The target is the tRNA threonylcarbamoyladenosine biosynthesis protein TsaE from the PVC group.

Target sequence: MSRKTYTVRSVEETWRVAAEVARLLVPGTVIALHGDLGAGKTTFVQGLGFALGLKRPLTSPTFTVCTEHRTASFTLVHMDLYRLSGPDDLLTIGYPEYLETGAVVAVEWPERAGELIPPDALHVRVSLTDDPETRVIAVSCGEGDGP

Starting binder sequence: QDELEEMFARFFERAEGKFHLMKEQMEGYLAQGLEEDDFDFEAIKEHVKSIAASPYMRPFAFSQIDVLKERKPELYEEVFSALSEEDQEKYRNR

Computed backbone of the complex, before any changes:
């Protein structure tokens, strides 16, 4: 289990961490984004988009569940599963097909996906601290529950 | 250099058979045209430069550079010129 932790103090620092991750993304990667509401999950995905050449900040697709963002390297698919009833809804929106065609899928609220999050997913956990301006971003690979 | 690259080593091993997907993605992207309103070309150039420097990601980067060389030679020249001399030599010799 490999893990790297960052302390960030601004949206721009969150974007810089996301850019470091973006350079290592390959087709078919699932990114599971963990953290409480407002912790910075969508901000991290915005950073991925900017690093891959998007000019406008993406927004969470909380109601539509899923949005696609074309890039030169792969399609970045952004999913927000907050409102999902269960994993079967992921099958309905075409989650396995995105992976088969080489999309990179960033998933907010991945606990709603159950076993559909693959064992080799990239896990990004964004945590609040006692300092309201500070966040901790932990990046890990594997089954996700590293210390 | 990079604790993240070590973390991703298993990902890179699994990804070796997927060079064609990134090549096909770049081909489709260029076929639809690049609209500067929605894309940051400097960010794309920096991204390709960065992944070309990784021994694990280099085959993906080189596949993208091949598409640029064929389809958008001026863009290819900018991207290739941004690579280090070492990475330029690796591209030439592959």
């Amino acid at each position: 289990m490999s893990r790297k932790t960052y302390t960030v103090r601004s949206v721009e620092e969150t974007w810089r961490v996301a850019a470091e991750v973006a350079r290592l993304l390959v087709p078919g990667t699932v990114i599971a984004l963990h953290g409480d509401l407002g912790a910075g999950k969508t901000t991290f995905v915005q950073g991925l988009g900017f690093a891959l050449g998007l000019k406008r900040p993406l927004t969470s697709p909380t109601f539509t569940v899923c949005t696609e963002h074309r890039t030169a390297s792969f399609t970045l698919v952004h999913m927000d599963l907050y409102r999902l009833s269960g994993p079967d809804d992921l099958l309905t929106i075409g989650y396995p097909e995105y992976l088969e065609t080489g999309a990179v899928v960033a998933v907010e609220w991945p606990e709603r996906a159950g076993e559909l999050i693959p064992p080799d997913a990239l896990h990004v956990r964004v945590s609040l601290t006692d300092d309201p301006e500070t966040r901790v971003i932990a990046v890990s690979c594997g089954e996700g529950d590293g210390p | 250099q990079d604790e993240l690259e070590e973390m991703f080593a298993r990902f890179f091993e699994r990804a070796e058979g997927k060079f064609h997907l990134m090549k096909e993605q770049m081909e489709g992207y260029l076929a639809q045209g690049l609209e500067e309103d929605d894309f940051d070309f400097e960010a794309i150039k920096e991204h390709v430069k960065s992944i070309a420097a990784s021994p694990y990601m280099r085959p993906f980067a080189f596949s993208q550079i091949d598409v640029l060389k064929e389809r958008k030679p001026e863009l290819y020249e900018e991207v290739f010129s941004a690579l280090s001399e070492e990475d330029q030599e690796k591209y030439r010799n592959r």

All structures and effects on binding described here are computed, and none has been tested by experiment.

## Trial 1: E3H

What does E3H, in the binder's first helix, do to the starting design?

The ranking is about the same, so the starting design remains the best design so far. Glu3 only grazes target Lys4, and histidine only grazes Arg3 and Lys4, suggesting that neither contributes much. Binder Asp2 loses its salt bridge to target Arg23 at no evident cost.

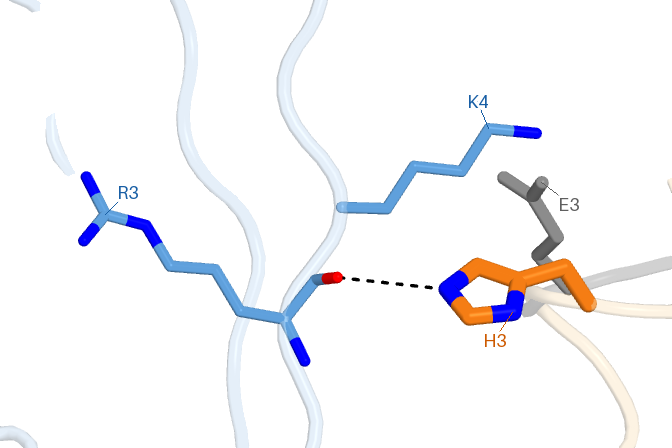
E3H beside target Arg3 and Lys4, with the old side chain gray, the new one orange and target residues blue. In every panel, a dashed line is a polar contact in that particular model; the text follows the consensus of the predictions, so the two can differ.

## Trial 2: M57L

How does the binder fare with M57L in its fourth helix?

It ranks worse, and Met57 stays. Methionine lies against target Leu24 and Val26, whereas leucine keeps only Leu24. Both are hydrophobic, but the longer, flexible methionine probably spans this patch more easily.

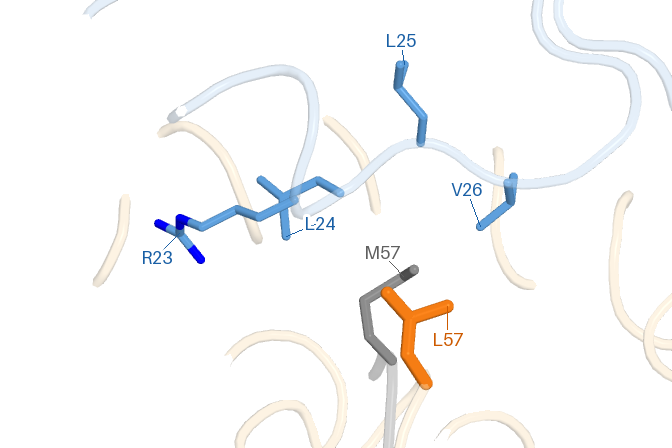
M57L with target Leu24 and Val26.

## Trial 3: G28Y

What happens when G28Y adds an aromatic ring to the second helix?

The substitution is predicted to be harmless but brings no gain, and is left out. Gly28 has no lasting contact with the target. Tyrosine rests against target Arg70, but binder Gln32 loses its hydrogen bond to that arginine, so the effects may cancel.

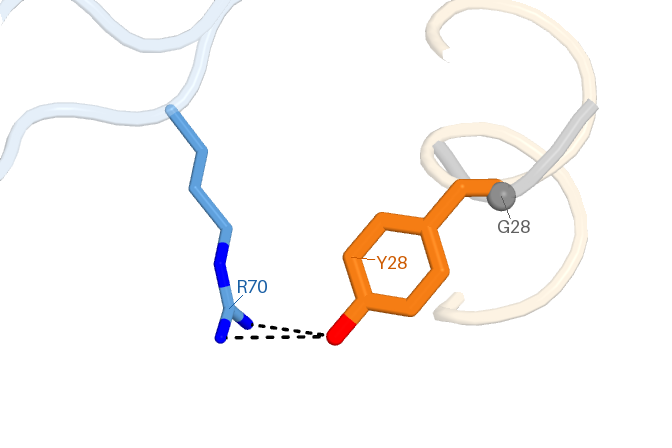
G28Y with target Arg70.

## Trial 4: F12I

Does F12I, in the first helix, change the ranking?

It hardly does, and Phe12 is retained. The ring only brushes target Leu24 and Val26, and isoleucine brushes Val26 alone. At the edge of this hydrophobic patch, a smaller nonpolar side chain seems to serve equally well.

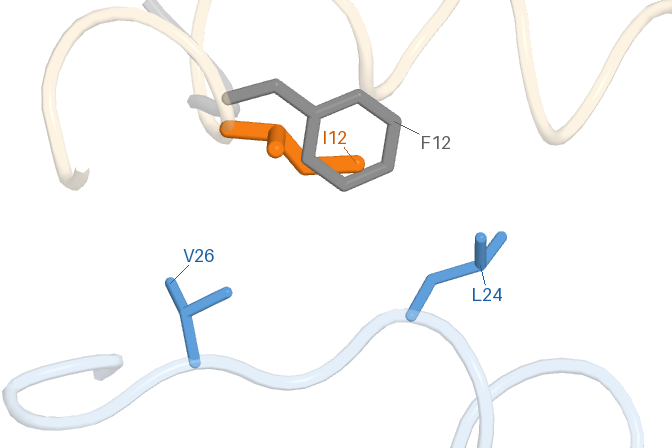
F12I with target Leu24 and Val26.

## Trial 5: E3Y, D37W, Q64M

What follows from combining E3Y in the first helix, D37W in the loop after the second, and Q64M in the fourth?

The variant ranks lower and is dropped. Position 3 loses its faint target contact, and Trp37, like Asp37, just skims target Lys55. Gln64 hydrogen-bonds to target Ser73 and the backbone of Ala72, bonds that methionine does not replace. That loss is a plausible cause, but the trial cannot separate the substitutions.

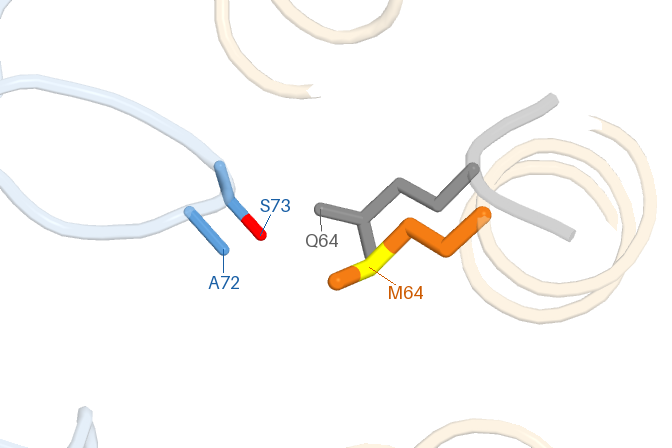
Q64M with target Ala72 and Ser73.

## Trial 6: E5N, M7R, Q25Y

How do E5N and M7R in the first helix work alongside Q25Y in the second?

Together they rank far worse, with no reliable placement on the target, and are discarded. Only the old contacts offer clues. Glu5 pairs with target Arg23, Met7 lies across Ser2, Arg3 and Val139 to Cys141, and Gln25 hydrogen-bonds to the Thr71 backbone. Removing an acid, putting a positive charge near target Arg3 or crowding the Thr71 loop could each contribute.

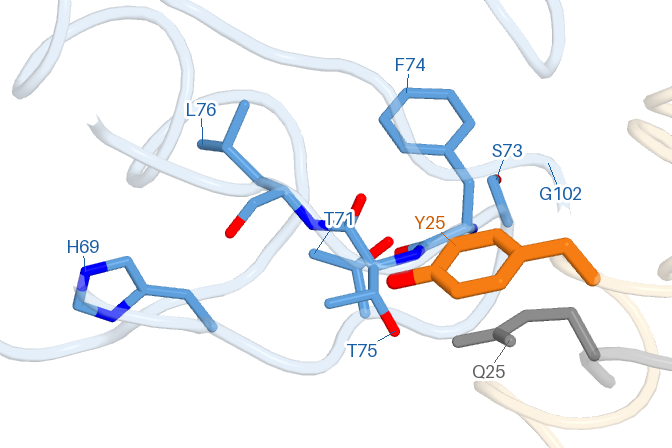
Q25Y laid onto the earlier design's pose, with target Thr71, Ser73 and Phe74.

## Trial 7: E3D, M22L, I51F

What is the effect of E3D, M22L and I51F, in the first, second and third helices respectively?

The set is predicted to be very harmful and is not kept. Asp3 settles against target Lys4, and Phe51 meets target Arg23 as isoleucine did. Leu22 keeps methionine's contact with target Pro27 but misses Ser73, while binder Ala15 and Leu21 lose target Val26 and Pro27. Poorer packing along this loop may matter, though these modest changes do not fully explain so large a drop.

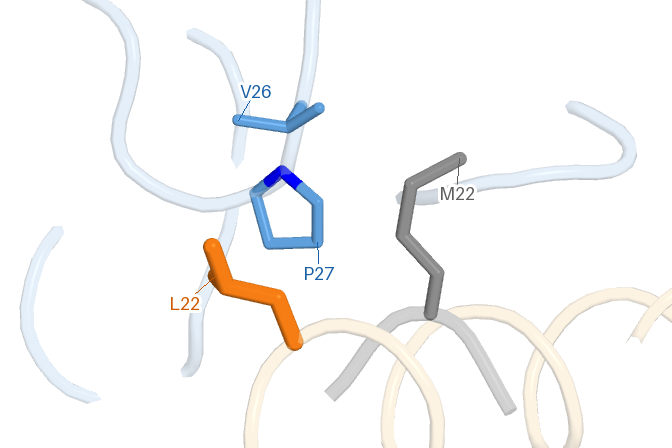
M22L with target Val26 and Pro27, the old binder laid onto the new pose.

## Trial 8: E5R

What does reversing a charge in the first helix with E5R do?

The design ranks far lower, so Glu5 stays. Glutamate forms a salt bridge with target Arg23 and leans on Leu24. Arginine loses the bridge and scarcely reaches Leu24. Since this substitution is made alone, it carries the blame, most likely because attraction to Arg23 becomes repulsion.

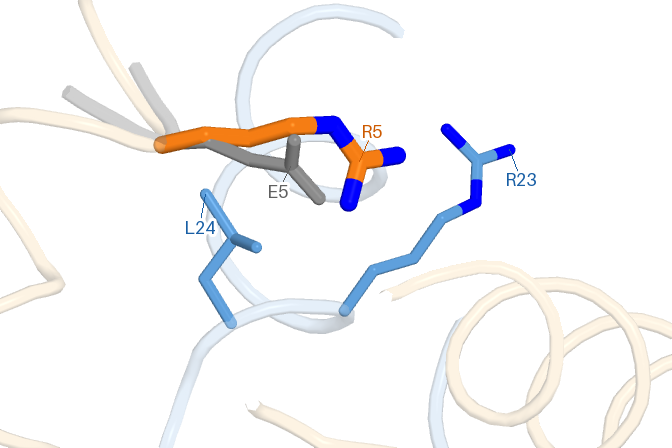
E5R with target Arg23 and Leu24.

## Trial 9: R10Q

How does removing a charge from the first helix with R10Q turn out?

The ranking holds about level, and the substitution is not adopted. Arg10 makes only glancing contact with target Met1 and Cys141, and glutamine makes none that persists. The arginine appears to do little at the interface.

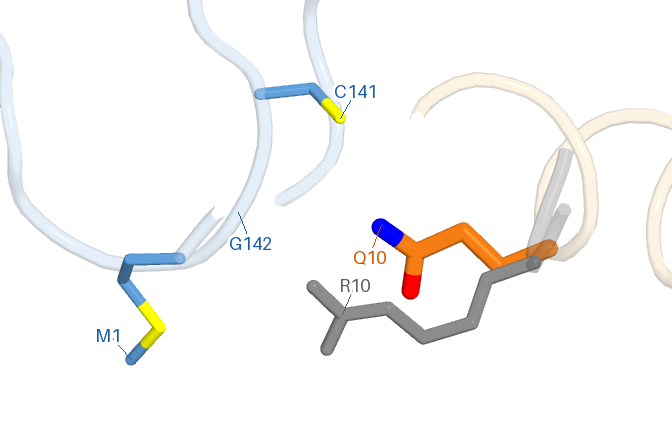
R10Q with target Met1 and Cys141.

## Trial 10: F8L

What comes of F8L, on the target-facing side of the first helix?

It is predicted to be harmless, and the best design so far is unchanged. Phe8 contacts target Leu24 and Leu122, while leucine reaches only Leu24. A hydrophobic side chain against Leu24 may be enough here.

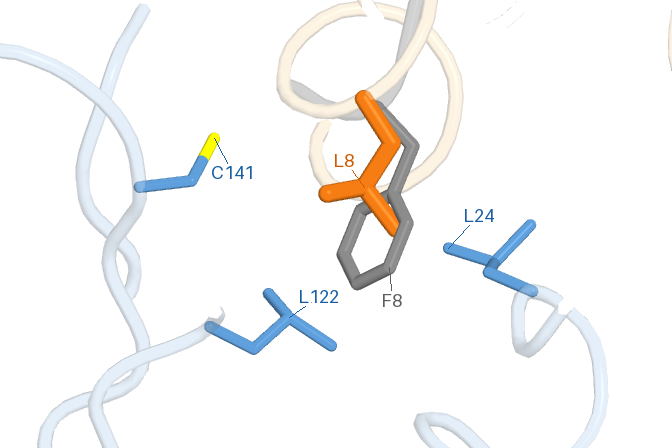
F8L with target Leu24 and Leu122.

## Trial 11: F39L

What does F39L do in the loop between the second and third helices?

The variant ranks far better and becomes the best design so far. Phe39 offers only a backbone hydrogen bond to target Lys55, whereas leucine nestles against Gly53, Leu54 and Thr71. Binder Asp37 gains a salt bridge to target Lys55, and binder Gln25 and Ile44 now touch target Ala72. Leucine probably fits between these target loops where the rigid ring does not, letting its neighbors settle too.

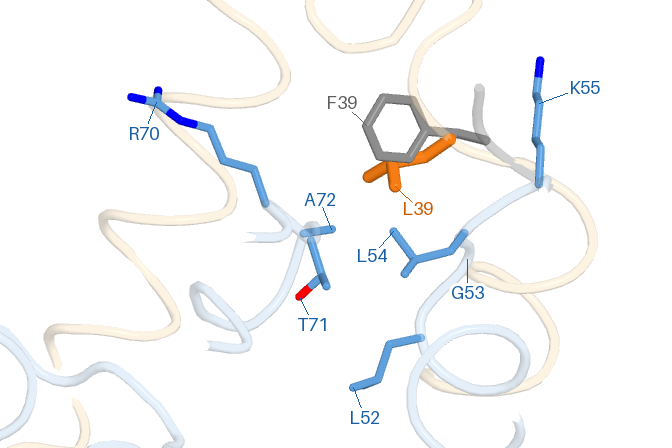
F39L with target Gly53, Leu54, Lys55 and Thr71.

## Trial 12: E5Q, F11M, M22I

With Leu39 in place, how do E5Q and F11M in the first helix combine with M22I in the second?

They rank far worse and are set aside. Gln5 loses glutamate's contacts with target Arg23 and Leu24. Met11 touches target Leu24 instead of phenylalanine's partners Thr29, Asp120, Leu122 and Cys141, and Ile22 trades target Ser73 for Val26. The missing charge at position 5 is a suspect, given E5R, but no substitution is isolated.

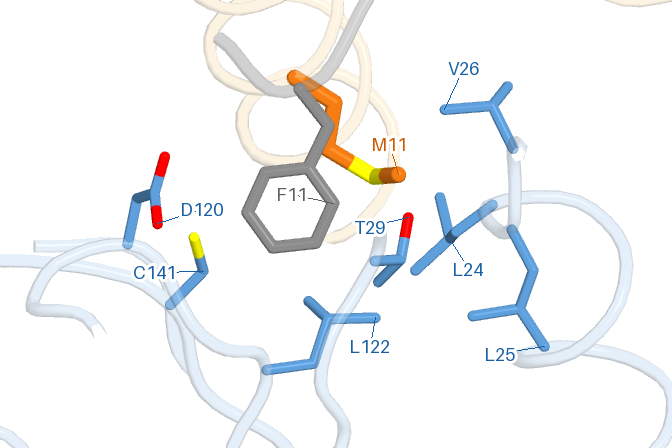
F11M with target Leu24, Thr29, Asp120, Leu122 and Cys141.

## Trial 13: M22W, D38L, M57D

What results from M22W in the second helix, D38L in the following loop and M57D in the fourth helix?

The design ranks far lower, has no dependable pose and is dropped. Tryptophan may be too bulky for Met22's place by target Pro27 and Ser73, and Asp57 would bring a charge to hydrophobic target Leu24 and Val26. Asp38 only grazes target Gly53 and Lys55 beforehand. Which change matters most is unresolved.

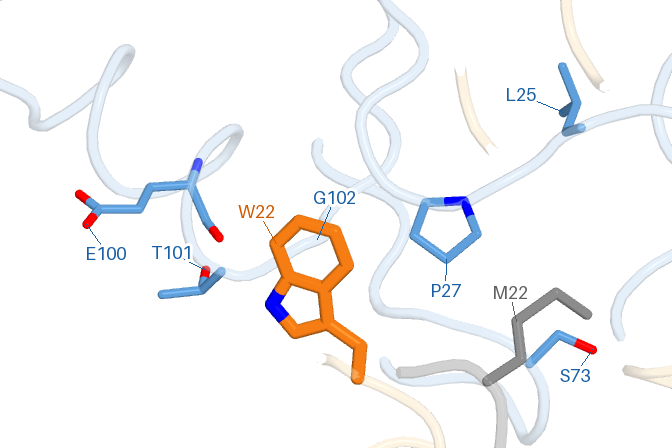
M22W laid onto the earlier design's pose, with target Pro27 and Ser73.

## Trial 14: L4F

How does the first helix respond to the larger side chain of L4F?

The substitution is predicted to be harmful, so Leu4 remains. Leucine sits against target Glu20 and Leu24, and phenylalanine adds Lys4, Val21 and Val139. However, binder Glu5, Phe11 and Phe12 lose their packing against target Leu24, Asp120 and Val26, respectively. The ring may gain its own contacts by nudging the rest of the helix away.

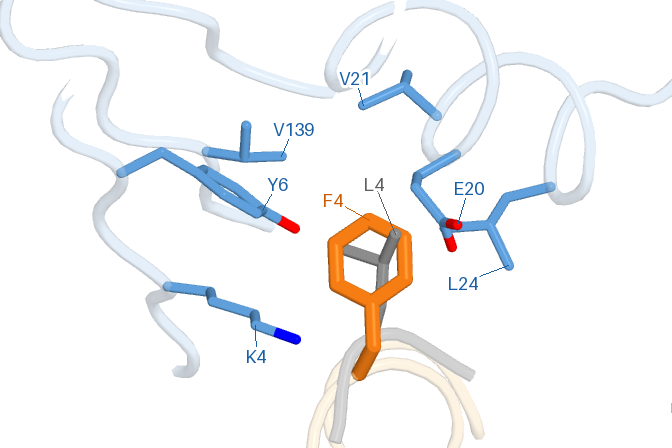
L4F with target Lys4, Glu20, Val21, Leu24 and Val139.

## Trial 15: Y29N

What happens when Y29N puts a small polar side chain in the second helix?

The ranking barely moves, and the best design so far stands. Tyr29 rests on target Ala72. Asparagine hydrogen-bonds to target Arg70 and the backbones of Thr71 and Ala72, and contacts Ser73 and Phe74. Meanwhile, binder Phe11 exchanges target Thr29, Asp120 and Cys141 for Val26, which may offset the new bonds.

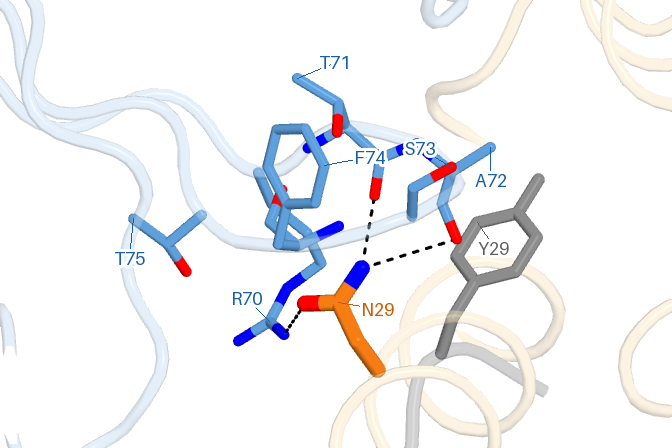
Y29N with target Arg70 to Phe74, the old binder laid onto the new pose.

## Trial 16: M7Q, F11Q, H47M

How does the binder do with M7Q and F11Q in the first helix and H47M in the third?

It ranks far worse, and none is carried forward. Of Met7's broad footprint on the target's strands, glutamine keeps only Ser2. Gln11 hydrogen-bonds to the target Asp120 backbone and keeps Cys141, but gives up Thr29 and Leu122. Position 47 switches from target Leu52 to Ala22. Lost hydrophobic packing along the first helix is a likely cause, though H47M may share the blame.

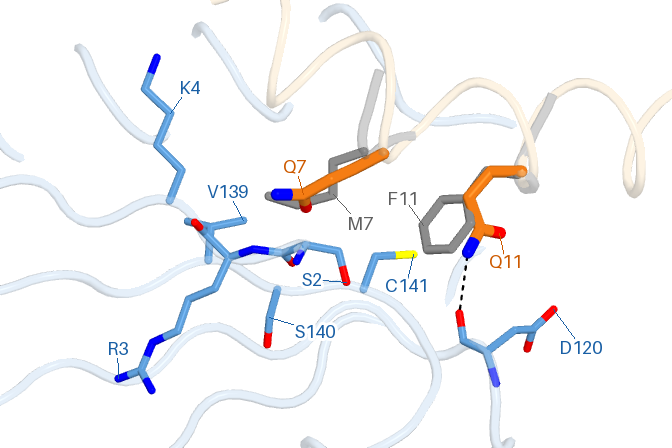
M7Q and F11Q with target Ser2, Asp120 and Val139 to Cys141.

## Trial 17: F11I, E24N, Y29N

What do F11I in the first helix and E24N and Y29N in the second do together?

The combination ranks higher and becomes the best design so far. The binder shifts, with Ile11 meeting target Leu24 instead of phenylalanine's partners, and Asn29 again bonding to target Arg70, Thr71 and Ala72. Binder position 24 has no lasting target contact before or after. Binder Glu5 loses its bridge to target Arg23, so that bond is not indispensable.

Y29N alone makes no difference, so the gain seems to need at least one of the other substitutions. Perhaps the smaller isoleucine accommodates the pose that Asn29 favors, but an effect of E24N cannot be excluded.

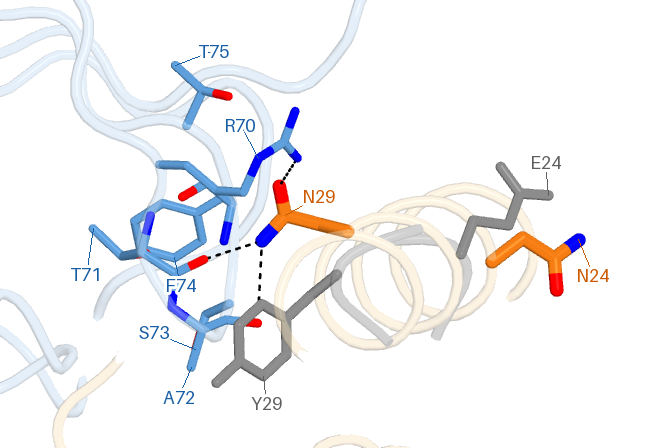
Y29N and E24N with target Arg70 to Phe74, the old binder laid onto the new pose.

## Trial 18: A43L

What does enlarging a side chain in the third helix with A43L do?

It is predicted to be helpful and is kept. Ala43 only brushes target Phe50, Ala51 and Gly53, while leucine sits firmly against Phe50 and Gly53, probably filling space that alanine leaves open. The first helix also rearranges its contacts, with binder Glu5 regaining its salt bridge to target Arg23.

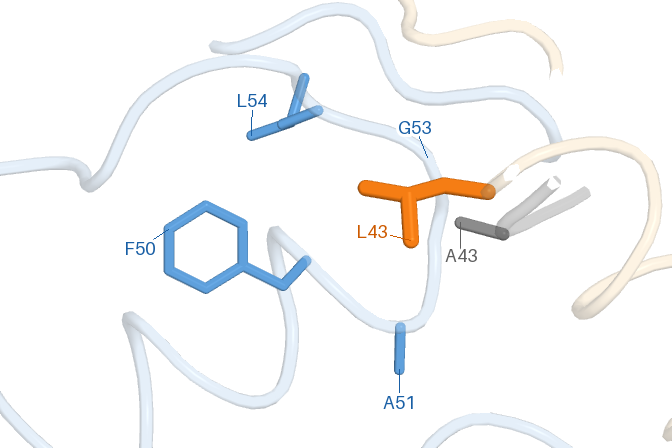
A43L with target Phe50, Ala51 and Gly53.

## What the predictions favor

The best design overall carries F11I, E24N, Y29N, F39L and A43L, and ranks far better than the start, with a confidently predicted interface.

Final binder sequence: QDELEEMFARIFERAEGKFHLMKNQMEGNLAQGLEEDDLDFELIKEHVKSIAASPYMRPFAFSQIDVLKERKPELYEEVFSALSEEDQEKYRNR

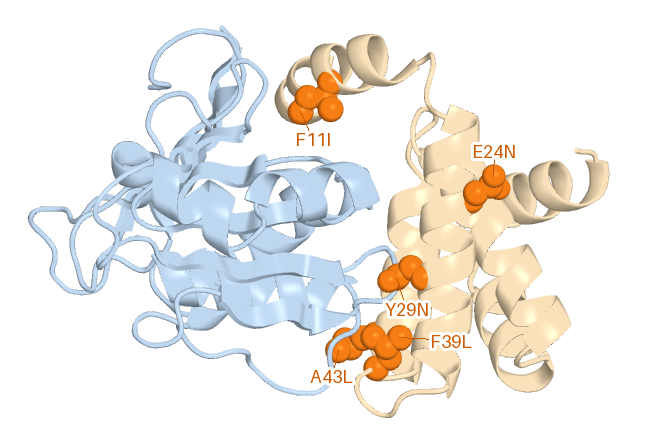
The final complex, with the target pale blue, the binder pale orange and side chains that differ from the start as orange spheres.

The predictions favor a hydrophobic face on the binder's first helix. Leu4, Met7, Phe8 and Ile11 cover the target surface around Leu24, Leu122 and Val139 to Cys141, with Glu5 alongside to complement target Arg23. From the fourth helix, Met57 spans target Leu24 and Val26, and outranks leucine there.

The clearest gains come from leucines at binder positions 39 and 43, against the target stretch from Phe50 to Leu54. The target's Arg70 to Ser73 segment takes polar partners, including binder Asn29 and Gln64, although Asn29 improves the ranking only in company. Acidic binder Asp37 and Asp38 pair with target Lys55 and Arg56.

The predictions argue against arginine at binder position 5 and phenylalanine at 4 or 39. Polar replacements at 7, 11 and 57, and changes to Met22, also look risky, but are tried only in combinations. Positions 3, 8, 10, 12 and 28 tolerate the single substitutions tested. Throughout, extra contacts at one residue seem to help only when the rest of the interface can accommodate them.